Q: A lone histidine stands among the acidic and nonpolar side chains of this mostly helical site, on an Hpt domain-containing protein from an unclassified Sphingomonas.

The target sequence is: MNEPTDLTERMRPLRARFLKRLSEDREALLVAHAGADAAALHAICHRLAGNAGLFGFTELGGAARRVEDAIVNDQEPDLRDRLIDQLLEMLTATVQDPEP

The starting antibody Fv is: VH: EVKLHQSGAELVNPGASVKISCKAPGYNIIFHIMEWVKQRPGHGLEWIGEIFLALDRINYNEKFKDKATFTADTSSNTAYMQLSSLTSDDSAVYYCAKNPREYWGQGTTVTVSS VL: DIELTQSPSSMYASLGERVTITCKASQDISDGLNWFQQKPGKSPKTLIYHASKLKDGVPSRFSGSGSGQDYSLIISSLEFEDMGIYYCLQGKNYPYTFGGGTKLELK

The predicted pose of the binder on its target:
């Protein structure tokens, strides 16, 4: 028995919950984006940026952090849109095939 | 700067169809609502409908549901509107717009010969 | 369908003048109102969304106000480049509908 294997077992139900929520997060993000709801966009991206890397989705977490930063720093709307589009592309792919 | 590039002017016969393209090189059309608008001299602006590919939703103004058909080619990032069974009342400038608050295409003039 | 009634249909104004254009909806549209400017031969340009929010890059002399059924576009000090036709659009209920437009000309 070793500590990495034991930690992996404790994380398994949390990873399953994270994956189940991704489809809901994708739809919420699409709705928030269409409605220009910066507060909702920030909340979703903050959660994704904090959690995705823990479960092996480091690129997804990075994409979410870039959107969060663009909102916080009041970046140009065209840049924010491109970053959100990139995040949505990753989310769509991940929901269809949840392998890191 | 124009963010949406529409196809060129069309001169067509009554009863024919025309397909207007709207290319969006600056963003992914899957994740944004695309609107279509008609403008005739003396008749103002009319909303034709919208398409939201990511949620597989199309909403037509009832007035245009038998006239207009929205499609898209995601590989070329291009939205299309086809107008069928053309009459002189269809002579107008047609616009695509990325969500009505942001960007409009340059317009496509359709002239139906009498 | 929600009707939008713009007033006036046309007007003349002098440079530096305060201009007010109104848009009245046939029912409550809950700030789902947008304002557009169109110059001859050009596509519409968005000025105001969600009744009062100024689109990035639009001069601060433009503002929007109102609620419920009654909305206004205000130009605090008219400039030469502001000539054109102004339209309101409601995006609250399908089908979305436009006002009839207001043509603004220099006196």
């Amino acid at each position: 028995m070793n500590e990495p294997t034991d930690l992996t077992e404790r994380m398994r139900p949390l990873r399953a919950r994270f994956l189940k929520r991704l489809s809901e997060d994708r739809e919420a993000l699409l709705v928030a984006h269409a409605g220009a709801d910066a507060a909702a966009l920030h909340a979703i991206c903050h959660r994704l940026a904090g959690n995705a890397g823990l479960f092996g989705f480091t690129e997804l977490g990075g994409a979410a952090r870039r959107v969060e930063d663009a909102i916080v720093n009041d970046q140009e709307p065209d840049l924010r849109d491109r970053l959100i589009d990139q995040l949505l592309e990753m989310l769509t792919a991940t929901v269809q095939d949840p392998e890191p | 700067e124009v963010k949406l590039h529409q196809s060129g002017a069309e001169l067509v016969n009554p009863g024919a169809s025309v397909k207007i393209s709207c290319k969006a090189p600056g963003y992914n059309i899957i994740f944004h609502i695309m609107e279509w608008v008609k403008q005739r001299p003396g008749h103002g602006l009319e909303w034709i409908g919208e398409i939201f590919l990511a949620l597989d939703r199309i909403n037509y103004n009832e007035k245009f549901k038998d006239k207009a058909t929205f499609t898209a080619d995601t590989s070329s990032n291009t939205a299309y509107m086809q107008l069928s069974s053309l009459t002189s009342d269809d002579s107008a400038v047609y616009y695509c717009a990325k969500n009505p608050r942001e960007y409009w295409g340059q317009g496509t003039t359709v002239t139906v010969s009498s | 369908d929600i009707e939008l009634t713009q007033s006036p249909s046309s007007m003349y104004a002098s440079l530096g003048e305060r201009v007010t254009i109104t848009c009245k909806a046939s029912q409550d549209i809950s700030d789902g109102l947008n304002w557009f400017q169109q110059k001859p031969g050009k596509s519409p340009k968005t000025l105001i969304y969600h009744a009062s929010k100024l689109k990035d890059g639009v001069p601060s002399r433009f503002s929007g106000s109102g609620s419920g059924q009654d909305y206004s576009l205000i130009i605090s000090s008219l400039e030469f480049e502001d000539m054109g036709i102004y339209y309101c659009l409601q995006g609250k209920n399908y089908p979305y509908t436009f006002g009839g437009g207001t043509k603004l000309e220099l006196k």

How do they meet?

A: Every structure and binding outcome here is computed, and none is measured. Numbering is sequential along each chain; HC and LC mark the antibody's heavy and light chains.

HC Phe31 and HC Phe52 rest against target Leu30, HC His32 hydrogen-bonds to target His33 and Asp85, and HC Lys98 forms a salt bridge with target Asp81.

Q: The first round is LC Lys55Leu, at a CDR-L2 lysine with no lasting target contact. Is the variant predicted to be a stronger binder than the start, or a weaker one?

A: A far weaker one, so the start remains the running best. The variant cannot be placed reliably on the target, leaving no contacts to explain the loss.

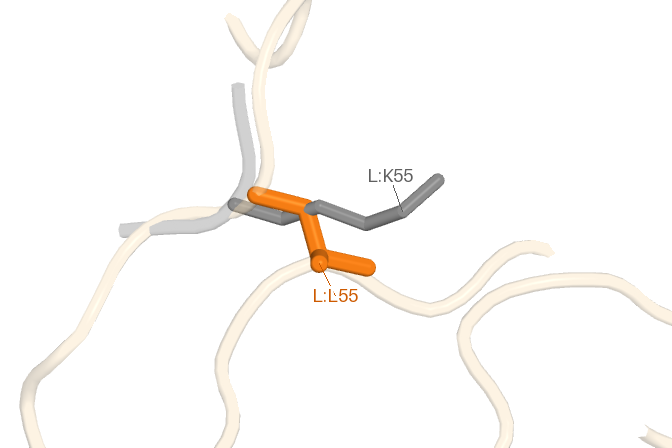
LC Lys55Leu is overlaid on the earlier pose, with old side chains gray, new ones orange and target residues blue, though none is near enough here. Here and below, any dashes link polar atoms that lie close in one sampled model; a bond that most other predictions lack is treated as absent in the text.

Q: HC Pro100, in CDR-H3, also lacks a steady contact. Tighter or looser predicted binding after HC Pro100Arg?

A: Tighter, and this becomes the running best. The arginine lies against target Gly35, while HC Asn99 reaches target Ala34 and LC His50 meets target Ala36. Removing the rigid proline may let the loop settle around the helix end.

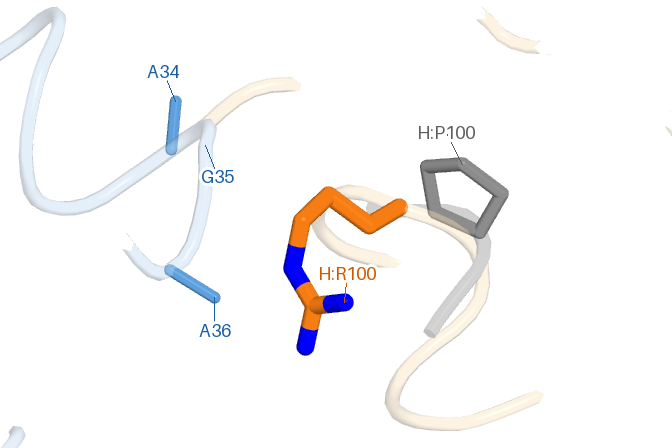
HC Pro100Arg is shown in the new pose by target Ala34, Gly35 and Ala36.

Q: Next is HC Ile33Leu + LC Ala51Gly + LC Asn93Lys. Only the isoleucine has a regular partner, target Ala34. Does this bring stronger predicted binding?

A: No, modelled binding weakens, and the set is dropped. Leucine still touches target Ala34 and HC Tyr27 gains contacts, but HC Lys3 loses its salt bridge to target Asp78, and LC His50 leaves target Ala36. No single replacement can be blamed.

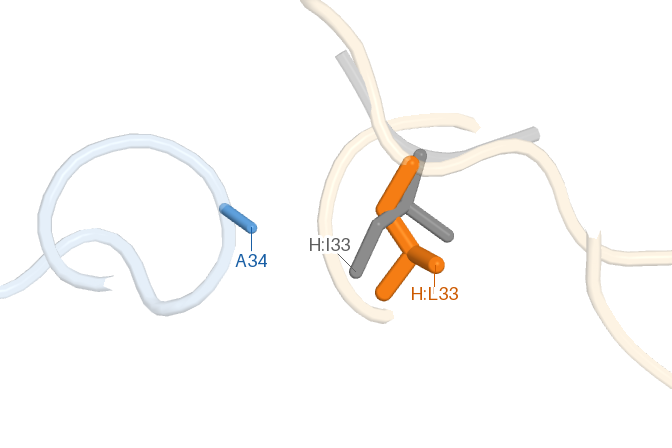
HC Ile33Leu appears beside target Ala34.

Q: HC Asn99 touches target Ala34, HC Glu102 sits near target Asp81, and HC Leu53 has no steady partner. Is HC Leu53Pro + HC Asn99Gly + HC Glu102Val expected to keep, gain or lose binding?

A: Likely to gain it, and all three carry forward. The pose shifts: glycine and valine graze target Pro77, proline stays out of contact, and HC Val2 and HC Tyr27 engage target Asp78 in place of HC Lys3. Removing a negative charge beside target Asp81 plausibly relieves repulsion, though that replacement is never isolated.

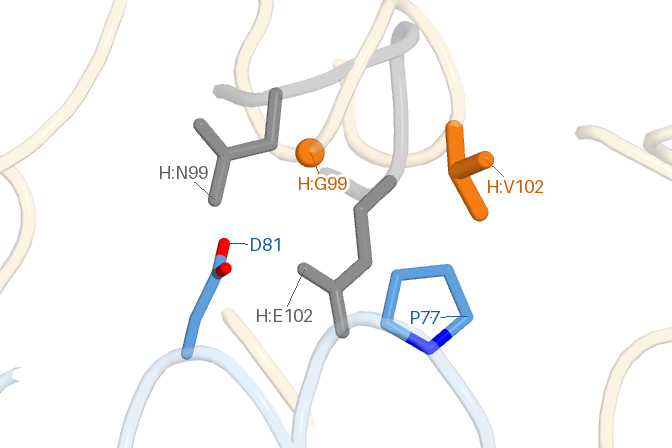
HC Asn99Gly and HC Glu102Val are shown in the new pose with target Pro77 and Asp81.

Q: HC Phe31 lies against target Leu30, Leu88 and Glu89, HC Gly99 skims target Pro77 and Asp81, and LC Lys53 pairs with target Asp74. How's predicted binding affected by HC Phe31Tyr + HC Gly99Thr + LC Lys53Asn?

A: Very negatively, so none is kept. Tyrosine adds a hydrogen bond to target Thr92 but leaves Leu30, threonine only brushes target Asp81, and asparagine gives up the salt bridge. Lost nonpolar contact and lost charge pairing could both contribute.

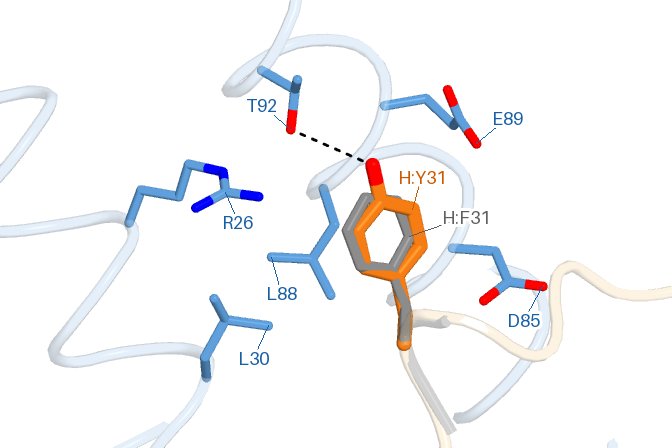
HC Phe31Tyr is drawn among target Leu30, Leu88, Glu89 and Thr92.

Q: HC Ile29, in CDR-H1, makes no stable target contact. Which better describes HC Ile29Phe in the predictions: stronger than the running best, or weaker?

A: Much weaker, so isoleucine stays. Phenylalanine finds no target partner either. HC Arg101 gains a salt bridge to target Asp81, but HC Val2 and HC Tyr27 lose contacts with target Asp78. The larger ring may distort the loop from within.

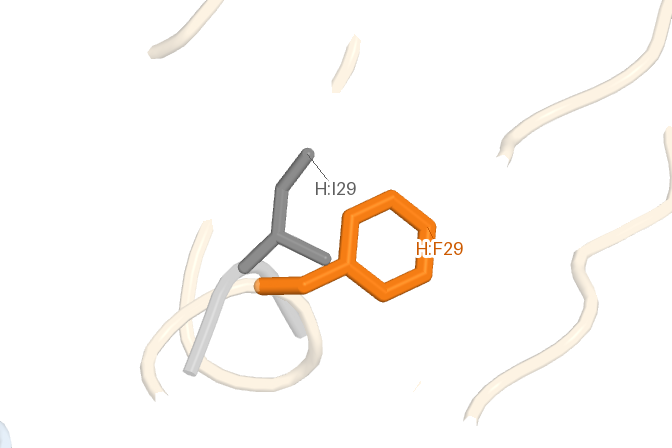
HC Ile29Phe is shown with no target residue near enough to draw.

Q: HC Leu55 covers target Leu30 and Val31, HC Arg57 grazes target Ala34, and LC Asp56 makes a backbone hydrogen bond with target Glu76 despite their like charges. Does HC Leu55Met + HC Arg57Asp + LC Asp56Asn strengthen modelled binding?

A: No, it is predicted to weaken sharply, and the set is discarded. Methionine keeps only target Leu30, aspartate has no steady contact, and asparagine loses the backbone bond. Swapping a positive charge for a negative one may also suit this acidic site poorly.

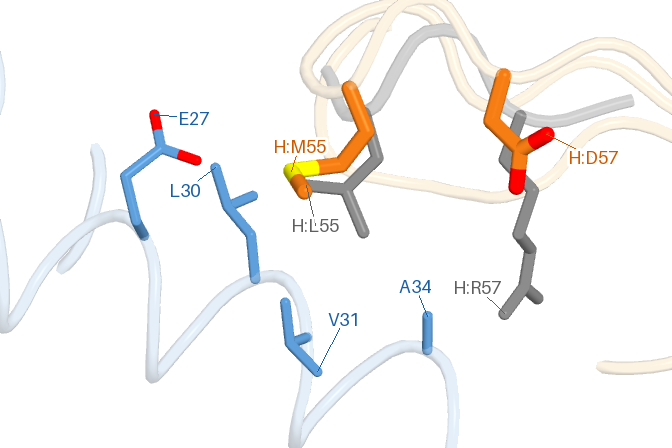
HC Leu55Met and HC Arg57Asp appear with target Glu27, Leu30, Val31 and Ala34.

Q: HC Asn28 hydrogen-bonds to target Asp85 and Glu89, while HC Lys98 and LC Lys53 pair with target Asp81 and Asp74. Should HC Asn28Tyr + HC Lys98Tyr + LC Lys53Glu keep, gain or lose binding?

A: It is expected to lose a great deal, so the running best stands. No dependable pose emerges. Removing both lysines from their acidic partners is a plausible cause, but the effects cannot be separated.

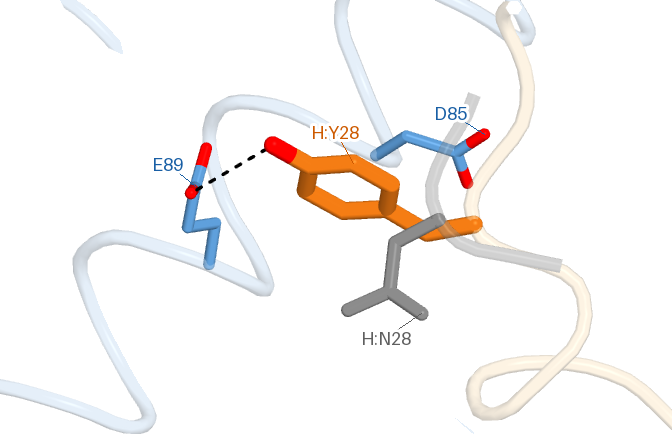
HC Asn28Tyr is shown beside target Asp85 and Glu89.

Q: How's computed binding affected by HC Gly99Asp, where glycine just skims target Pro77 and Asp81?

A: Very negatively, and glycine stays. The new carboxylate lies near target Asp81, and HC Tyr27, HC Arg100 and HC Tyr103 lose hydrogen bonds. Repulsion between the acids probably unsettles the surrounding interface.

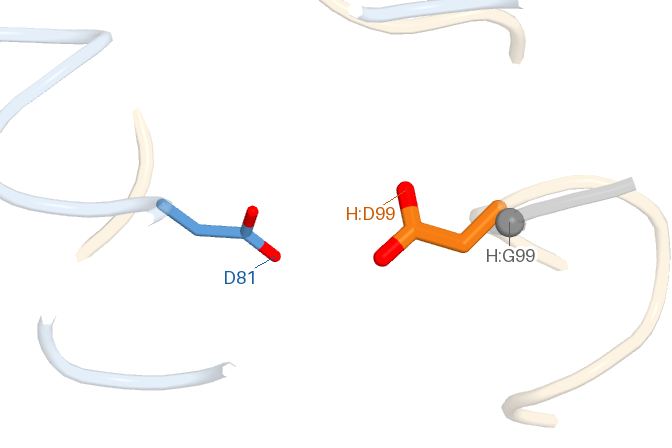
HC Gly99Asp appears in the new pose next to target Asp81.

Q: HC His32 hydrogen-bonds to target His33 and Asp85 and leans on Asp81. Tighter or looser modelled binding after HC His32Tyr?

A: Far looser, so histidine remains. Tyrosine keeps those hydrogen bonds but leaves target Asp81, while HC Val2 loses target Asp78 and HC Tyr27 loses target Arg82. The longer side chain seems to preserve its own bonds at its neighbors' expense.

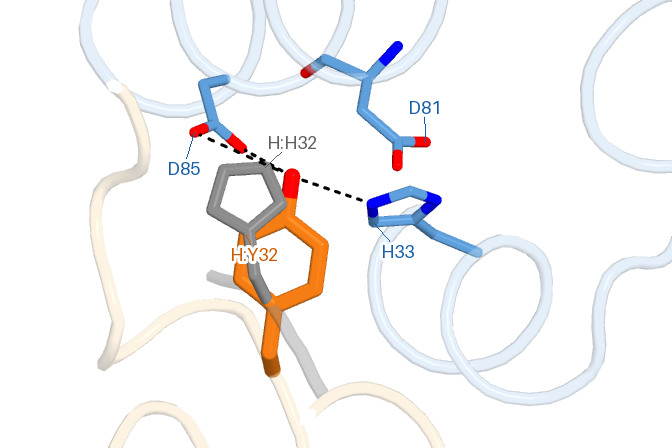
HC His32Tyr is drawn with target His33, Asp81 and Asp85.

Q: HC Arg100 now bonds to the backbone of target His33 and Ala34, HC Gly99 makes only glancing contact, and LC Tyr94 has no steady partner. Does HC Gly99Thr + HC Arg100Pro + LC Tyr94Val give stronger predicted binding?

A: No; predicted binding roughly matches the running best, which stays. Proline touches target Ala36, as arginine does, but lacks its hydrogen bonds; threonine and valine hold no contact. Arginine thus looks dispensable in this combination, and threonine is tolerated. The contacts don't reveal what compensates.

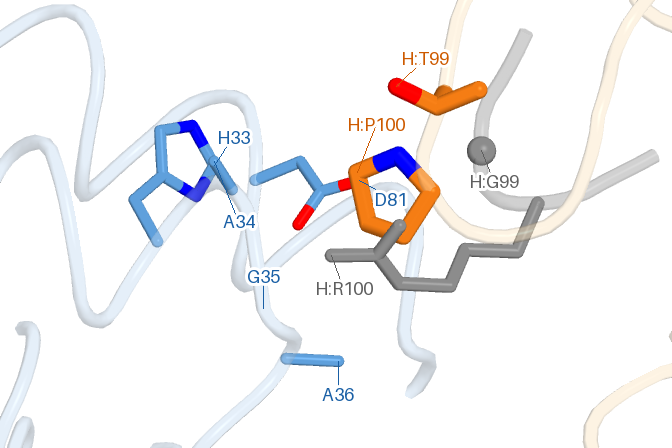
HC Arg100Pro and HC Gly99Thr appear with target His33, Ala34, Gly35, Ala36 and Asp81.

Q: LC Lys55Leu comes up again, with the lysine now brushing target Glu76. Is it expected to keep, gain or lose binding?

A: Likely to gain it, and the leucine joins the running best. It too only brushes target Glu76, and HC Tyr27 loses a hydrogen bond to target Arg82, so the contacts leave the gain unexplained. The reversal from the first round suggests a dependence on the intervening HC replacements, perhaps through the shifted pose.

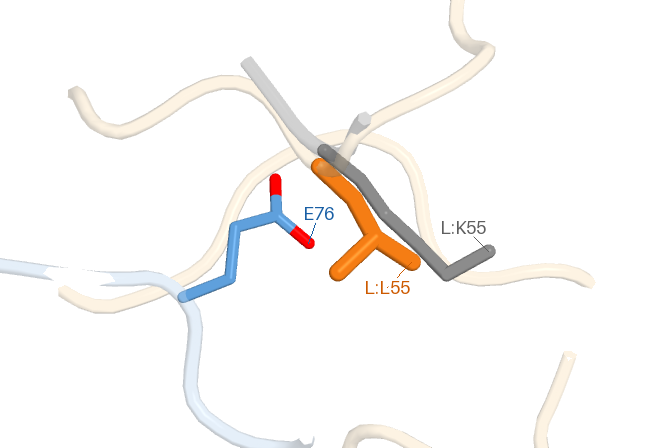
LC Lys55Leu is shown near target Glu76.

Q: HC Tyr27 hydrogen-bonds to target Asp78 and lies across Asp81 and Arg82; LC Lys53 and LC Asp56 engage target Asp74 and Glu76. How's predicted binding affected by HC Tyr27Asp + LC Lys53Asn + LC Asp56Arg?

A: Very negatively, and nothing carries forward. Arginine gains a salt bridge to target Glu76, and asparagine hydrogen-bonds to target Asp74. However, aspartate hardly reaches target Arg82, and HC His32 loses its hydrogen bonds. Disruption of CDR-H1 may outweigh the new charge pair.

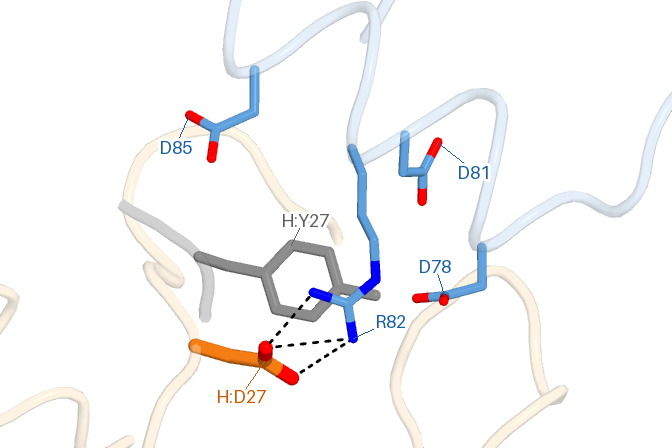
HC Tyr27Asp is drawn among target Asp78, Asp81, Arg82 and Asp85.

Q: HC His32Thr shortens the residue linking target His33 and Asp85. Is that a stronger or a weaker predicted binder than the running best?

A: A much weaker one, and it is set aside. Threonine holds no target contact, and HC Phe31 loses its backbone bond with target His33. Threonine appears too short for a gap that tyrosine may overfill.

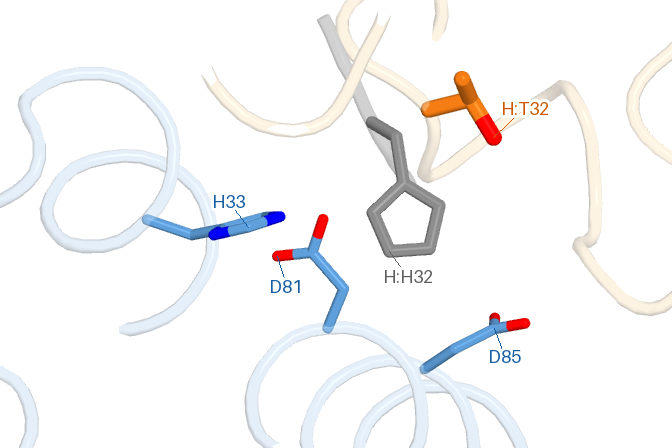
HC His32Thr appears with target His33, Asp81 and Asp85.

Q: HC His32Thr + LC Lys53Asn + LC Lys92Phe changes that same bridging histidine, the lysine paired with target Asp74, and a CDR-L3 lysine without steady contact. Tighter or looser in the predictions?

A: Far looser, leaving the running best unchanged. Neither threonine nor phenylalanine engages the target, and asparagine trades the salt bridge for a hydrogen bond. Losing the histidine could suffice, given the previous round.

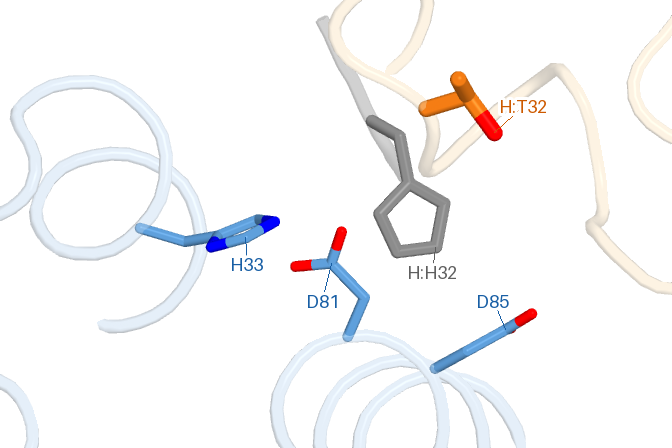
HC His32Thr from this combination is shown with target His33, Asp81 and Asp85.

Q: Does HC Tyr27Trp, replacing the ring that meets target Asp78, Asp81 and Arg82, bring stronger computed binding?

A: No, computed binding weakens greatly, so tyrosine stays. Tryptophan retains only target Asp81, and HC Asn28 loses its hydrogen bond to target Glu89. Tyrosine's size and hydroxyl probably both matter.

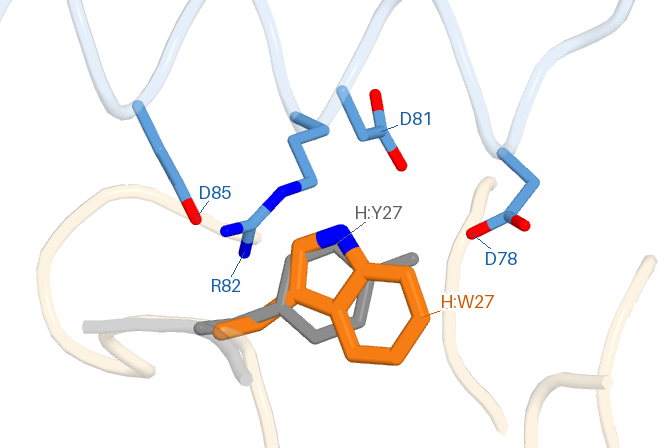
HC Tyr27Trp is drawn beside target Asp78, Asp81, Arg82 and Asp85.

Q: Which design is best overall?

A: The one carrying HC Leu53Pro + HC Asn99Gly + HC Pro100Arg + HC Glu102Val + LC Lys55Leu. It is predicted to bind far better than the start, with a confidently modelled interface.

Its sequence is: VH: EVKLHQSGAELVNPGASVKISCKAPGYNIIFHIMEWVKQRPGHGLEWIGEIFPALDRINYNEKFKDKATFTADTSSNTAYMQLSSLTSDDSAVYYCAKGRRVYWGQGTTVTVSS VL: DIELTQSPSSMYASLGERVTITCKASQDISDGLNWFQQKPGKSPKTLIYHASKLLDGVPSRFSGSGSGQDYSLIISSLEFEDMGIYYCLQGKNYPYTFGGGTKLELK

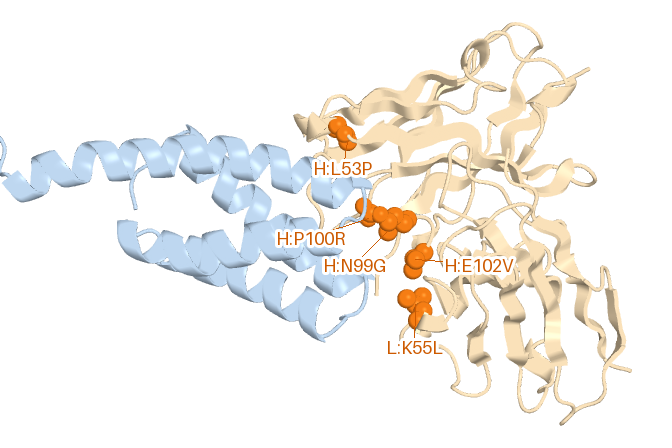
The final complex shows the target pale blue and the binder pale orange, with side chains that differ from the start as orange spheres.

Q: What does this target want from a binder?

A: The predictions favor a closely fitted CDR-H1: HC His32 between target His33 and Asp85, HC Tyr27 reaching target Asp78, and HC Asn28 bonding to target Glu89. Nonpolar HC Phe31, HC Phe52 and HC Leu55 cover the patch around target Leu30, and positive HC Lys98 and LC Lys53 pair with target Asp81 and Asp74. Of these, only the histidine and tyrosine are tested by single replacements. HC Arg100 bonds to the helix end, though one combination does about as well without it.

They also favor uncharged residues at HC 99 and HC 102 and, in the later design only, leucine at LC 55. They disfavor acids beside target Asp81, extra bulk at HC 27, HC 29 or HC 32, and shortening the bridging histidine to threonine.